Scientist: The target is a transmembrane protein from Methylococcaceae.

Its sequence is: MFSTLKALPGFTLALLMYLVAPTAYEQGLGEDTLKALYSYKFALFTDWPVTKLNDSNNTFGFCIIGRNPFGQAALDTIQDKPVKNKPIQIEVFNSGVLSEASLNHCHIAYISHSESQNLPTLLSRLHPLPILTISDISNFSAHGGMITLVKSGEHIQFQINPNAVNEAGLSISSKIIELATLVNTTPR

The starting minibinder is: LTPKDYADLLDKEMDELGLSKDTQDYYQIRMLFSGDYKKMVDELKKANTPEERKQIILKYIKKEEQ

The two are predicted to dock like this:
């Protein structure tokens, strides 16, 4: 009388759930965490006009436009870190209700992939403002955005549109521009 | 540990080495660019002790100093 079949299902299922658990195997930073860290570090190497930094706002605005692509663990990596001696403030906006008052608080605008269809309209509005625009939308910098983040395996590559940066009155450190051109291999 | 905890550990070790904030920020963005930031965190997740984590972090910092 071999009732061994009844004993196998319970233990086998527990072992299978343990063996497929990703926490017990090699698991790196989420892509959203890497993009949050990149965006924060770009801010450290960017200069805004004095009038933008000396306005009545006491915070450095990290504005996410569209569906928030960042989990809380990603935002936690940056939310307690100052930029330009200002505490960072992270806010999420629907592009359809994005006001002039809201934009006055923003120093970074991270454009969510959810805005891909609205990108020309959104960029035409943002373009003249001293706001650093960052996105992972394909060809974002070719459409007049400033920084495109492109994931390539274990790397994130960058494309920078220096004309868009200059036209907004911003300046990005040459140290960062040289890193982007090395990865992108785009002459200019 | 969380992604924030690993970021804080890196900051702590760089501070203890006496690196300027400008140097720390430049090394960290280079680590992000090279893929070493992600690799470092992957190694840190496998470590069992605070001393093992410190030695992993110091290895990656020294790589940037070269």
């Amino acid at each position: 009388m071999f009732s061994t079949l009844k004993a196998l299902p319970g233990f086998t299922l527990a072992l299978l759930m343990y063996l497929v658990a990703p926490t017990a195997y090699e698991q790196g930073l989420g892509e959203d965490t890497l993009k949050a860290l990149y965006s924060y570090k770009f801010a450290l190497f960017t200069d805004w006009p004095v009038t933008k930094l000396n306005d009545s706002n006491n915070t450095f605005g990290f504005c996410i436009i569209g569906r928030n692509p960042f989990g809380q663990a990603a935002l936690d990596t940056i939310q307690d870190k100052p930029v330009k001696n200002k505490p960072i403030q992270i806010e999420v906006f629907n592009s359809g209700v994005l006001s002039e008052a809201s934009l006055n608080h923003c120093h970074i605008a991270y454009i969510s992939h959810s805005e891909s269809q609205n990108l020309p309209t959104l960029l035409s509005r943002l373009h003249p403002l001293p706001i650093l625009t960052i996105s992972d939308i394909s060809n974002f910098s070719a459409h007049g955005g400033m920084i495109t983040l492109v994931k390539s395996g274990e790397h994130i590559q960058f494309q920078i549109n220096p004309n868009a940066v200059n036209e907004a009155g911003l300046s990005i450190s040459s140290k960062i521009i040289e890193l982007a051109t090395l990865v992108n291999t785009t002459p200019r | 540990l969380t992604p924030k905890d690993y970021a804080d550990l890196l900051d702590k070790e760089m501070d203890e080495l006496g690196l300027s904030k400008d140097t720390q920020d430049y090394y960290q963005i280079r680590m992000l660019f090279s893929g070493d930031y992600k690799k470092m965190v992957d190694e840190l997740k496998k470590a069992n002790t605070p001393e093992e984590r410190k030695q992993i972090i110091l290895k990656y910092i020294k790589k940037e100093e070269q």

All structures and outcomes here are computed, not measured in experiments.

The first mutant changes D to E at binder position 25, in helix 2. The aspartate forms a salt bridge with target K41 and rests against L44 and F45. Should I expect this to leave binding intact, or change it?

Colleague: Change it, much for the worse, according to the prediction. The mutant has no reliably modelled position on the target, so its contacts are unknown. The charge is the same, which suggests that the extra length fits poorly here.

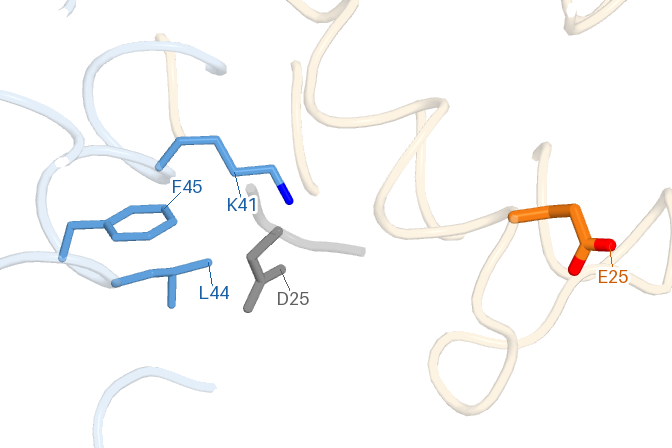
D to E at position 25, overlaid on the earlier design's pose, with the old side chain gray, the new one orange and target K41, L44 and F45 blue. Here and below, any dashes link polar atoms that lie close in one sampled model; the text counts only contacts that most of the models share.

Scientist: Binder Y37, in helix 3, lies against target L29 and L37. True or false: with Y to H at position 37, the binder no longer binds as well as the baseline, our best design so far.

Colleague: True, it is predicted to bind far less well. Histidine reaches only target L29, and binder P3 loses its contact with that leucine. A smaller, more polar ring probably covers this hydrophobic patch poorly.

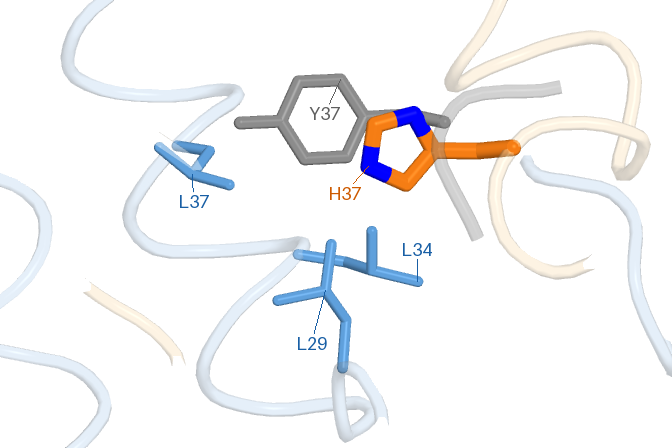
Y to H at position 37, beside target L29, L34 and L37.

Scientist: In helix 1, binder P3 touches target L29 and A73. Say whether P to Q at position 3 raises binding.

Colleague: It doesn't; it sharply lowers predicted binding, and no trustworthy bound arrangement emerges. Compact, rigid proline may both shape the start of the helix and fit these nonpolar residues better than a flexible, polar chain.

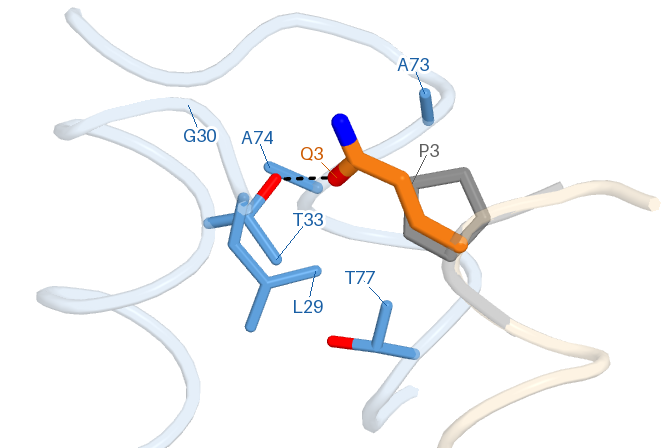
P to Q at position 3, with target residues including L29, T33 and A73.

Scientist: Binder G35 sits in a loop and only grazes target E154 and H155. In which direction does G to Q at position 35 push binding?

Colleague: Steeply downward in the prediction. Glutamine lies against target H155 and hydrogen-bonds to it, but binder S34 loses its backbone hydrogen bond to that histidine, and binder R30 leaves target L179. The loop may need glycine's small size or backbone freedom.

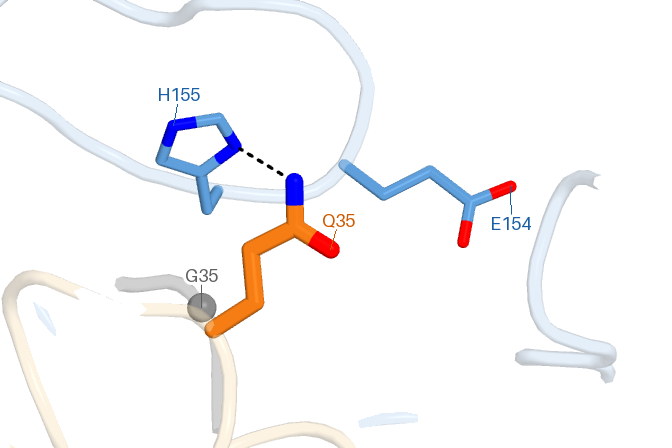
G to Q at position 35, near target E154 and H155.

Scientist: Binder L32, in helix 2, nestles against target L37 and Y38, with a backbone hydrogen bond to Y38. Does L to R at position 32 bring stronger binding than the baseline's?

Colleague: No, modelled binding weakens greatly. Arginine touches target L34 and Y38, without the L37 contact or that hydrogen bond. The binder shifts, gaining contacts with target G28 and Y38 while helix 1 loses A73, D76 and D80. A long, charged chain seems ill suited to this hydrophobic spot.

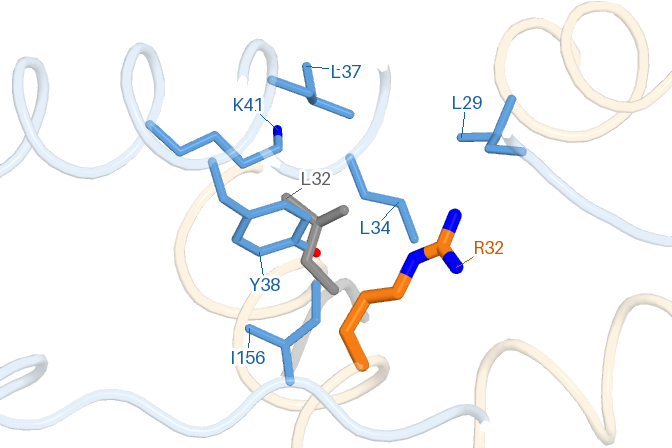
L to R at position 32, among target residues including L34, L37 and Y38.

Scientist: Binder K4, in helix 1, runs along target D76 and T77 and forms a salt bridge with D80. Does K to Y at position 4 favour binding or disfavour it?

Colleague: It strongly disfavours predicted binding. Tyrosine touches all three residues, but a hydrogen bond replaces the salt bridge. Binder R30 also loses target L179, and binder S34 its bond to target H155. This acidic patch likely prefers a positive charge.

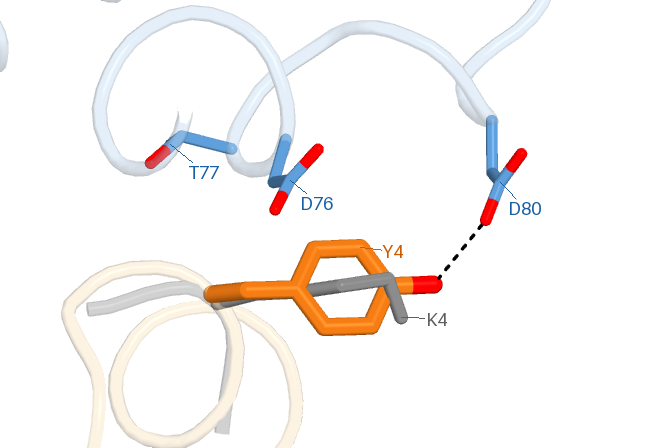
K to Y at position 4, facing target D76, T77 and D80.

Scientist: Binder Q28, in helix 2, leans on target K41 and hydrogen-bonds to it. Should I expect Q to A at position 28 to leave binding intact, or change it?

Colleague: Expect a large change for the worse. Alanine still touches target K41, but its methyl group cannot make the hydrogen bond, and binder L32 loses target L37. Glutamine's bond may help hold this stretch of helix in place.

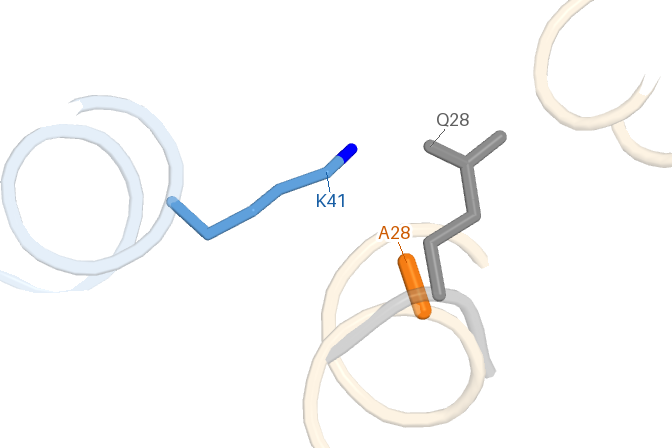
Q to A at position 28, next to target K41.

Scientist: Back to binder L32, which sits against target L37 and Y38. True or false: with L to H at position 32, the binder falls short of the baseline.

Colleague: True, computed binding is much weaker. Histidine keeps both contacts and the backbone hydrogen bond, so the local contacts don't explain it. Elsewhere, binder R30 and S34 lose target L179 and H155, respectively. As with arginine, a more polar residue may be a poor stand-in for leucine.

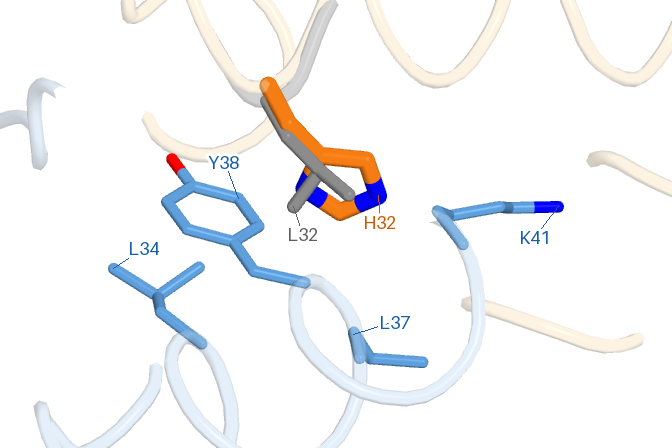
L to H at position 32, with target L34, L37, Y38 and K41.

Scientist: Binder I29, in helix 2, tucks against target K41, F45 and I176. Say whether I to V at position 29 raises binding.

Colleague: It doesn't; predicted binding is about flat. Valine reaches the same three residues, so a slightly smaller branched hydrophobic group appears sufficient. The baseline keeps isoleucine.

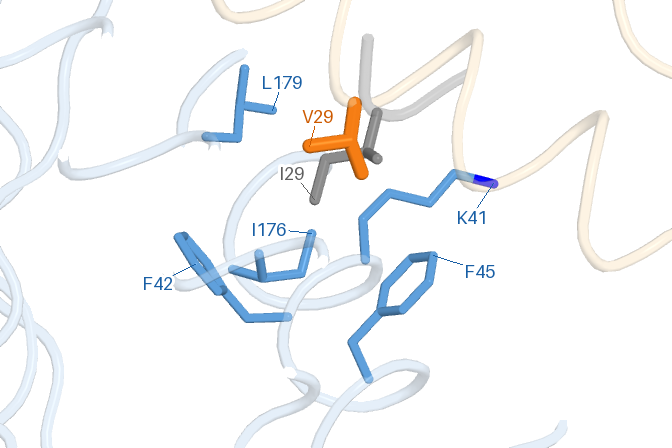
I to V at position 29, among target residues including K41, F45 and I176.

Scientist: Consider binder P3 again, against target L29 and A73. In which direction does P to K at position 3 push binding?

Colleague: Far downward, as modelled. Lysine loses both contacts and merely brushes target E26, G30, T33 and T77. Together with glutamine, this suggests that long, polar chains cannot reproduce proline's close fit.

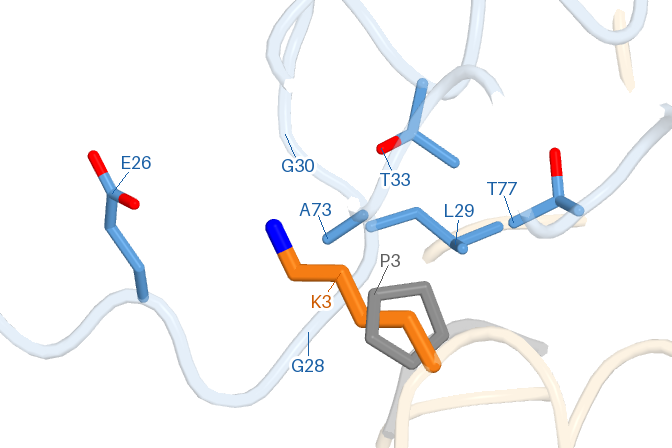
P to K at position 3, with target residues including E26, L29, T33 and A73.

Scientist: Binder D22, in helix 2, has no lasting contact with the target. Does D to E at position 22 bring stronger binding than the baseline's?

Colleague: Yes, stronger binding is predicted. Glutamate forms a salt bridge with target K175, probably because the extra methylene brings its charge within reach. Binder I29 gains target Y38 and F42, although binder R30 loses target L179 and binder L32 loses its backbone bond to Y38. This mutant becomes the baseline.

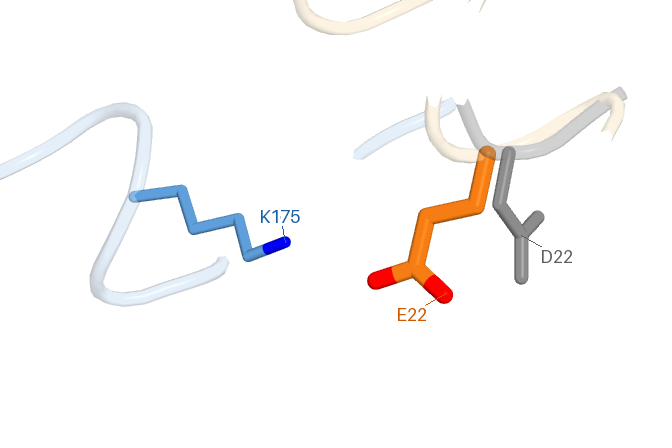
D to E at position 22, beside target K175.

Scientist: With E22 in place, take binder D25 again, paired with target K41 and touching L44 and F45. Does D to S at position 25 favour binding or disfavour it?

Colleague: Neither, it seems from the prediction. Serine keeps only target F45, and binder K38 loses target L34. The salt bridge thus looks dispensable on this baseline, and a short side chain may matter more than charge. D25 stays.

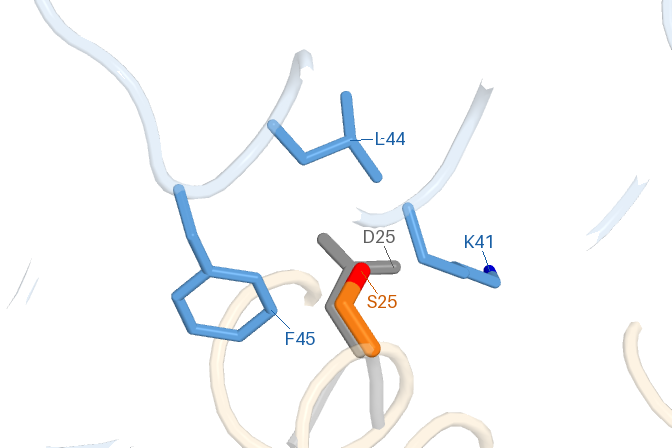
D to S at position 25, near target K41, L44 and F45.

Scientist: Binder Q28 hydrogen-bonds to target K41. Should I expect Q to D at position 28 to leave binding intact, or change it?

Colleague: Change it, with predicted binding far worse, even though aspartate forms a salt bridge with that lysine. Binder L32 regains its backbone bond, but binder I29 loses target Y38 and binder F33 loses target Q157. Alanine and aspartate are both shorter than glutamine, so reach may count for more than charge.

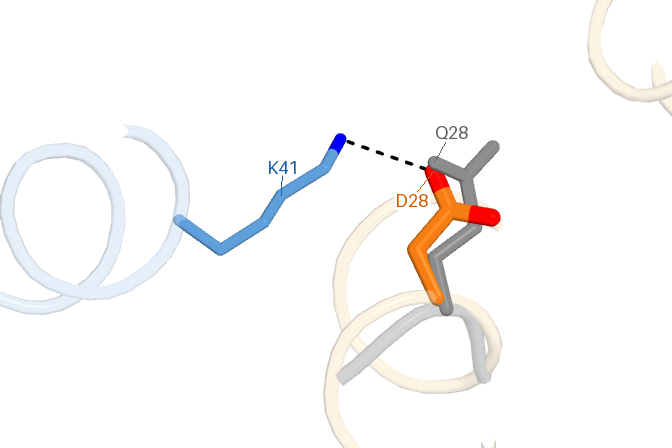
Q to D at position 28, alongside target K41.

Scientist: Binder K4 meets target D76 and T77 and pairs with D80. True or false: with K to L at position 4, the binder no longer binds as well as the baseline.

Colleague: True, it is expected to bind far less well. Leucine only skims target D76 and T77, and the D80 bridge disappears, as does the one from binder D8 to target K81. Other contacts come and go along helices 2 and 3. Like tyrosine, leucine is uncharged, which again points to a need for positive charge.

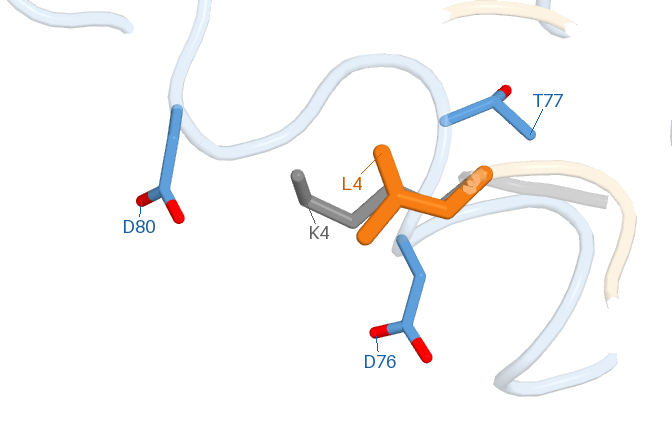
K to L at position 4, with target D76, T77 and D80.

Scientist: In the binder's loop, G35 now has just a glancing contact with target H155. Say whether G to L at position 35 raises binding.

Colleague: It doesn't; it lowers computed binding. Leucine settles against target H155, while contacts with target Y38 and F42 pass from binder I29 to F33, and the backbone bond to Y38 passes from binder F33 to L32. Both substitutions for glycine add a contact yet disturb neighbours, suggesting that the loop handles bulk poorly.

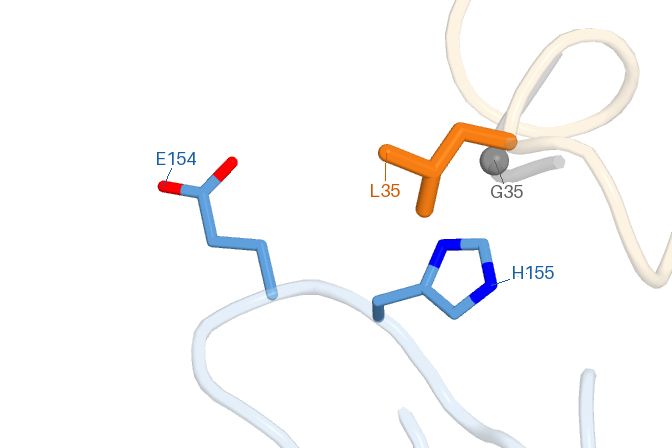
G to L at position 35, beside target E154 and H155.

Scientist: Binder F33, late in helix 2, contacts target Q157, F158 and L179 and has a backbone hydrogen bond to Y38. In which direction does F to K at position 33 push binding?

Colleague: Upward, in the prediction. Lysine keeps all of those and adds a hydrogen bond to target Q157. Binder E22, D25 and Y26 gain contact with target F45, K41 and L179, respectively, while binder I29 loses target Y38 and F42. Lysine's carbon chain plausibly stands in for the ring while its amine finds a polar partner. K33 joins E22 in the baseline.

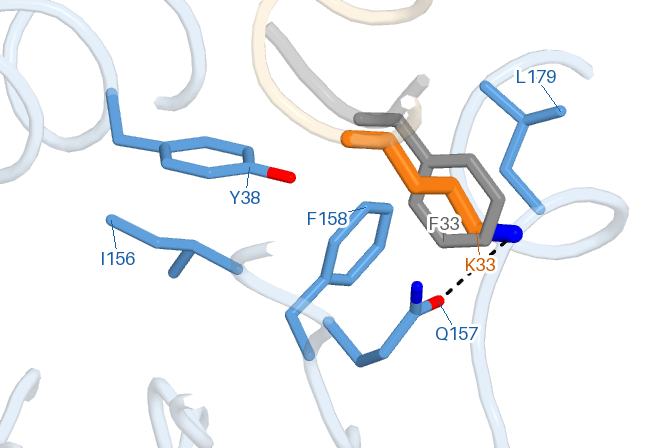
F to K at position 33, among target Y38, I156, Q157, F158 and L179.

Scientist: Binder Y26, in helix 2, lies against target K175 and L179. Does Y to M at position 26 bring stronger binding than this baseline's?

Colleague: No, modelled binding roughly matches it. Methionine touches target F45, K175 and I176, and binder E22 adds contact with K175. However, binder I29, R30 and K45 lose their links to target F158, L179 and Q27, respectively. The gains and losses may cancel, and Y26 stays.

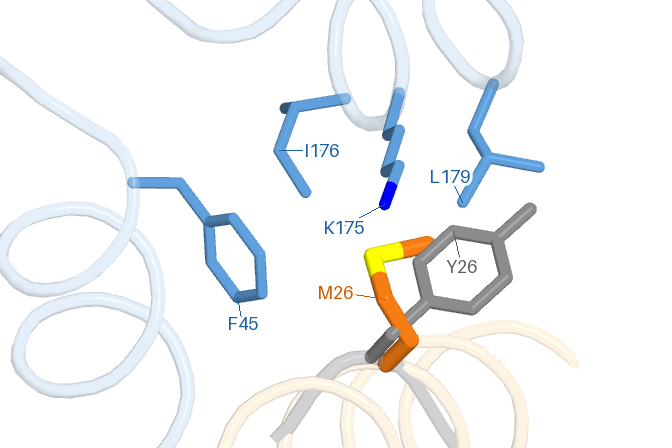
Y to M at position 26, with target F45, K175, I176 and L179.

Scientist: Binder Y37 still covers target L29 and L37. Does Y to M at position 37 favour binding or disfavour it?

Colleague: Neither, as far as the prediction shows. Methionine touches target L34 instead, and binder V41 gains target G28. Unlike histidine, it may be hydrophobic enough for this cluster of leucines. The baseline keeps Y37.

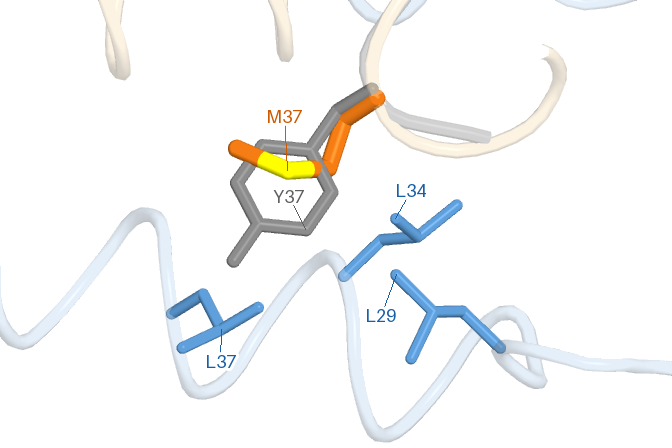
Y to M at position 37, near target L29, L34 and L37.

Scientist: Which design comes out best overall?

Colleague: The one carrying D to E at position 22 and F to K at position 33, which is predicted to bind far better than the starting design.

Its sequence is: LTPKDYADLLDKEMDELGLSKETQDYYQIRMLKSGDYKKMVDELKKANTPEERKQIILKYIKKEEQ

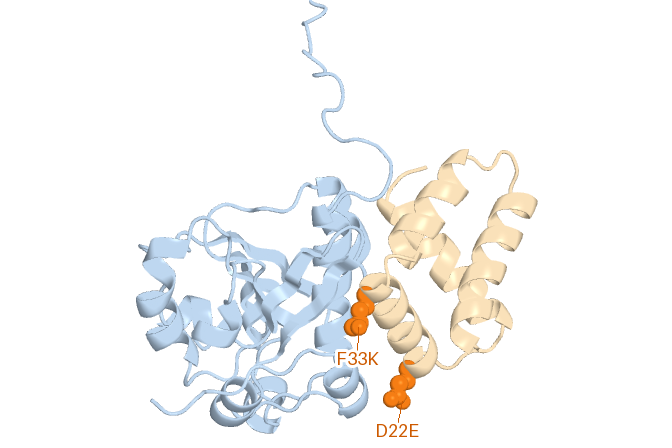
The whole final complex, with the target pale blue, the binder pale orange and the substituted side chains E22 and K33 as orange spheres.

Scientist: So what does this target want from a binder?

Colleague: The predictions favour a hydrophobic centre with well-placed polar partners around it. Helix 2 carries much of the interface, with isoleucine or valine at binder position 29 against target F45 and I176, and leucine at 32 against target L37 and Y38. Around these, they favour glutamate at 22 for target K175, glutamine at 28 for target K41, and lysine at 33 for target Q157. In helix 1, they favour proline at 3 and lysine at 4, the latter facing target D80. Binder positions 26 and 37 accept tyrosine or methionine, and 25 accepts a short aspartate or serine.

On the binder, they argue against long polar chains at 3, uncharged replacements at 4, glutamate at 25, shorter residues at 28, arginine or histidine at 32, histidine at 37, and bulk in place of glycine at 35. A new salt bridge or hydrogen bond is not enough by itself, and seems to help only when the side chain's length and shape also suit the site.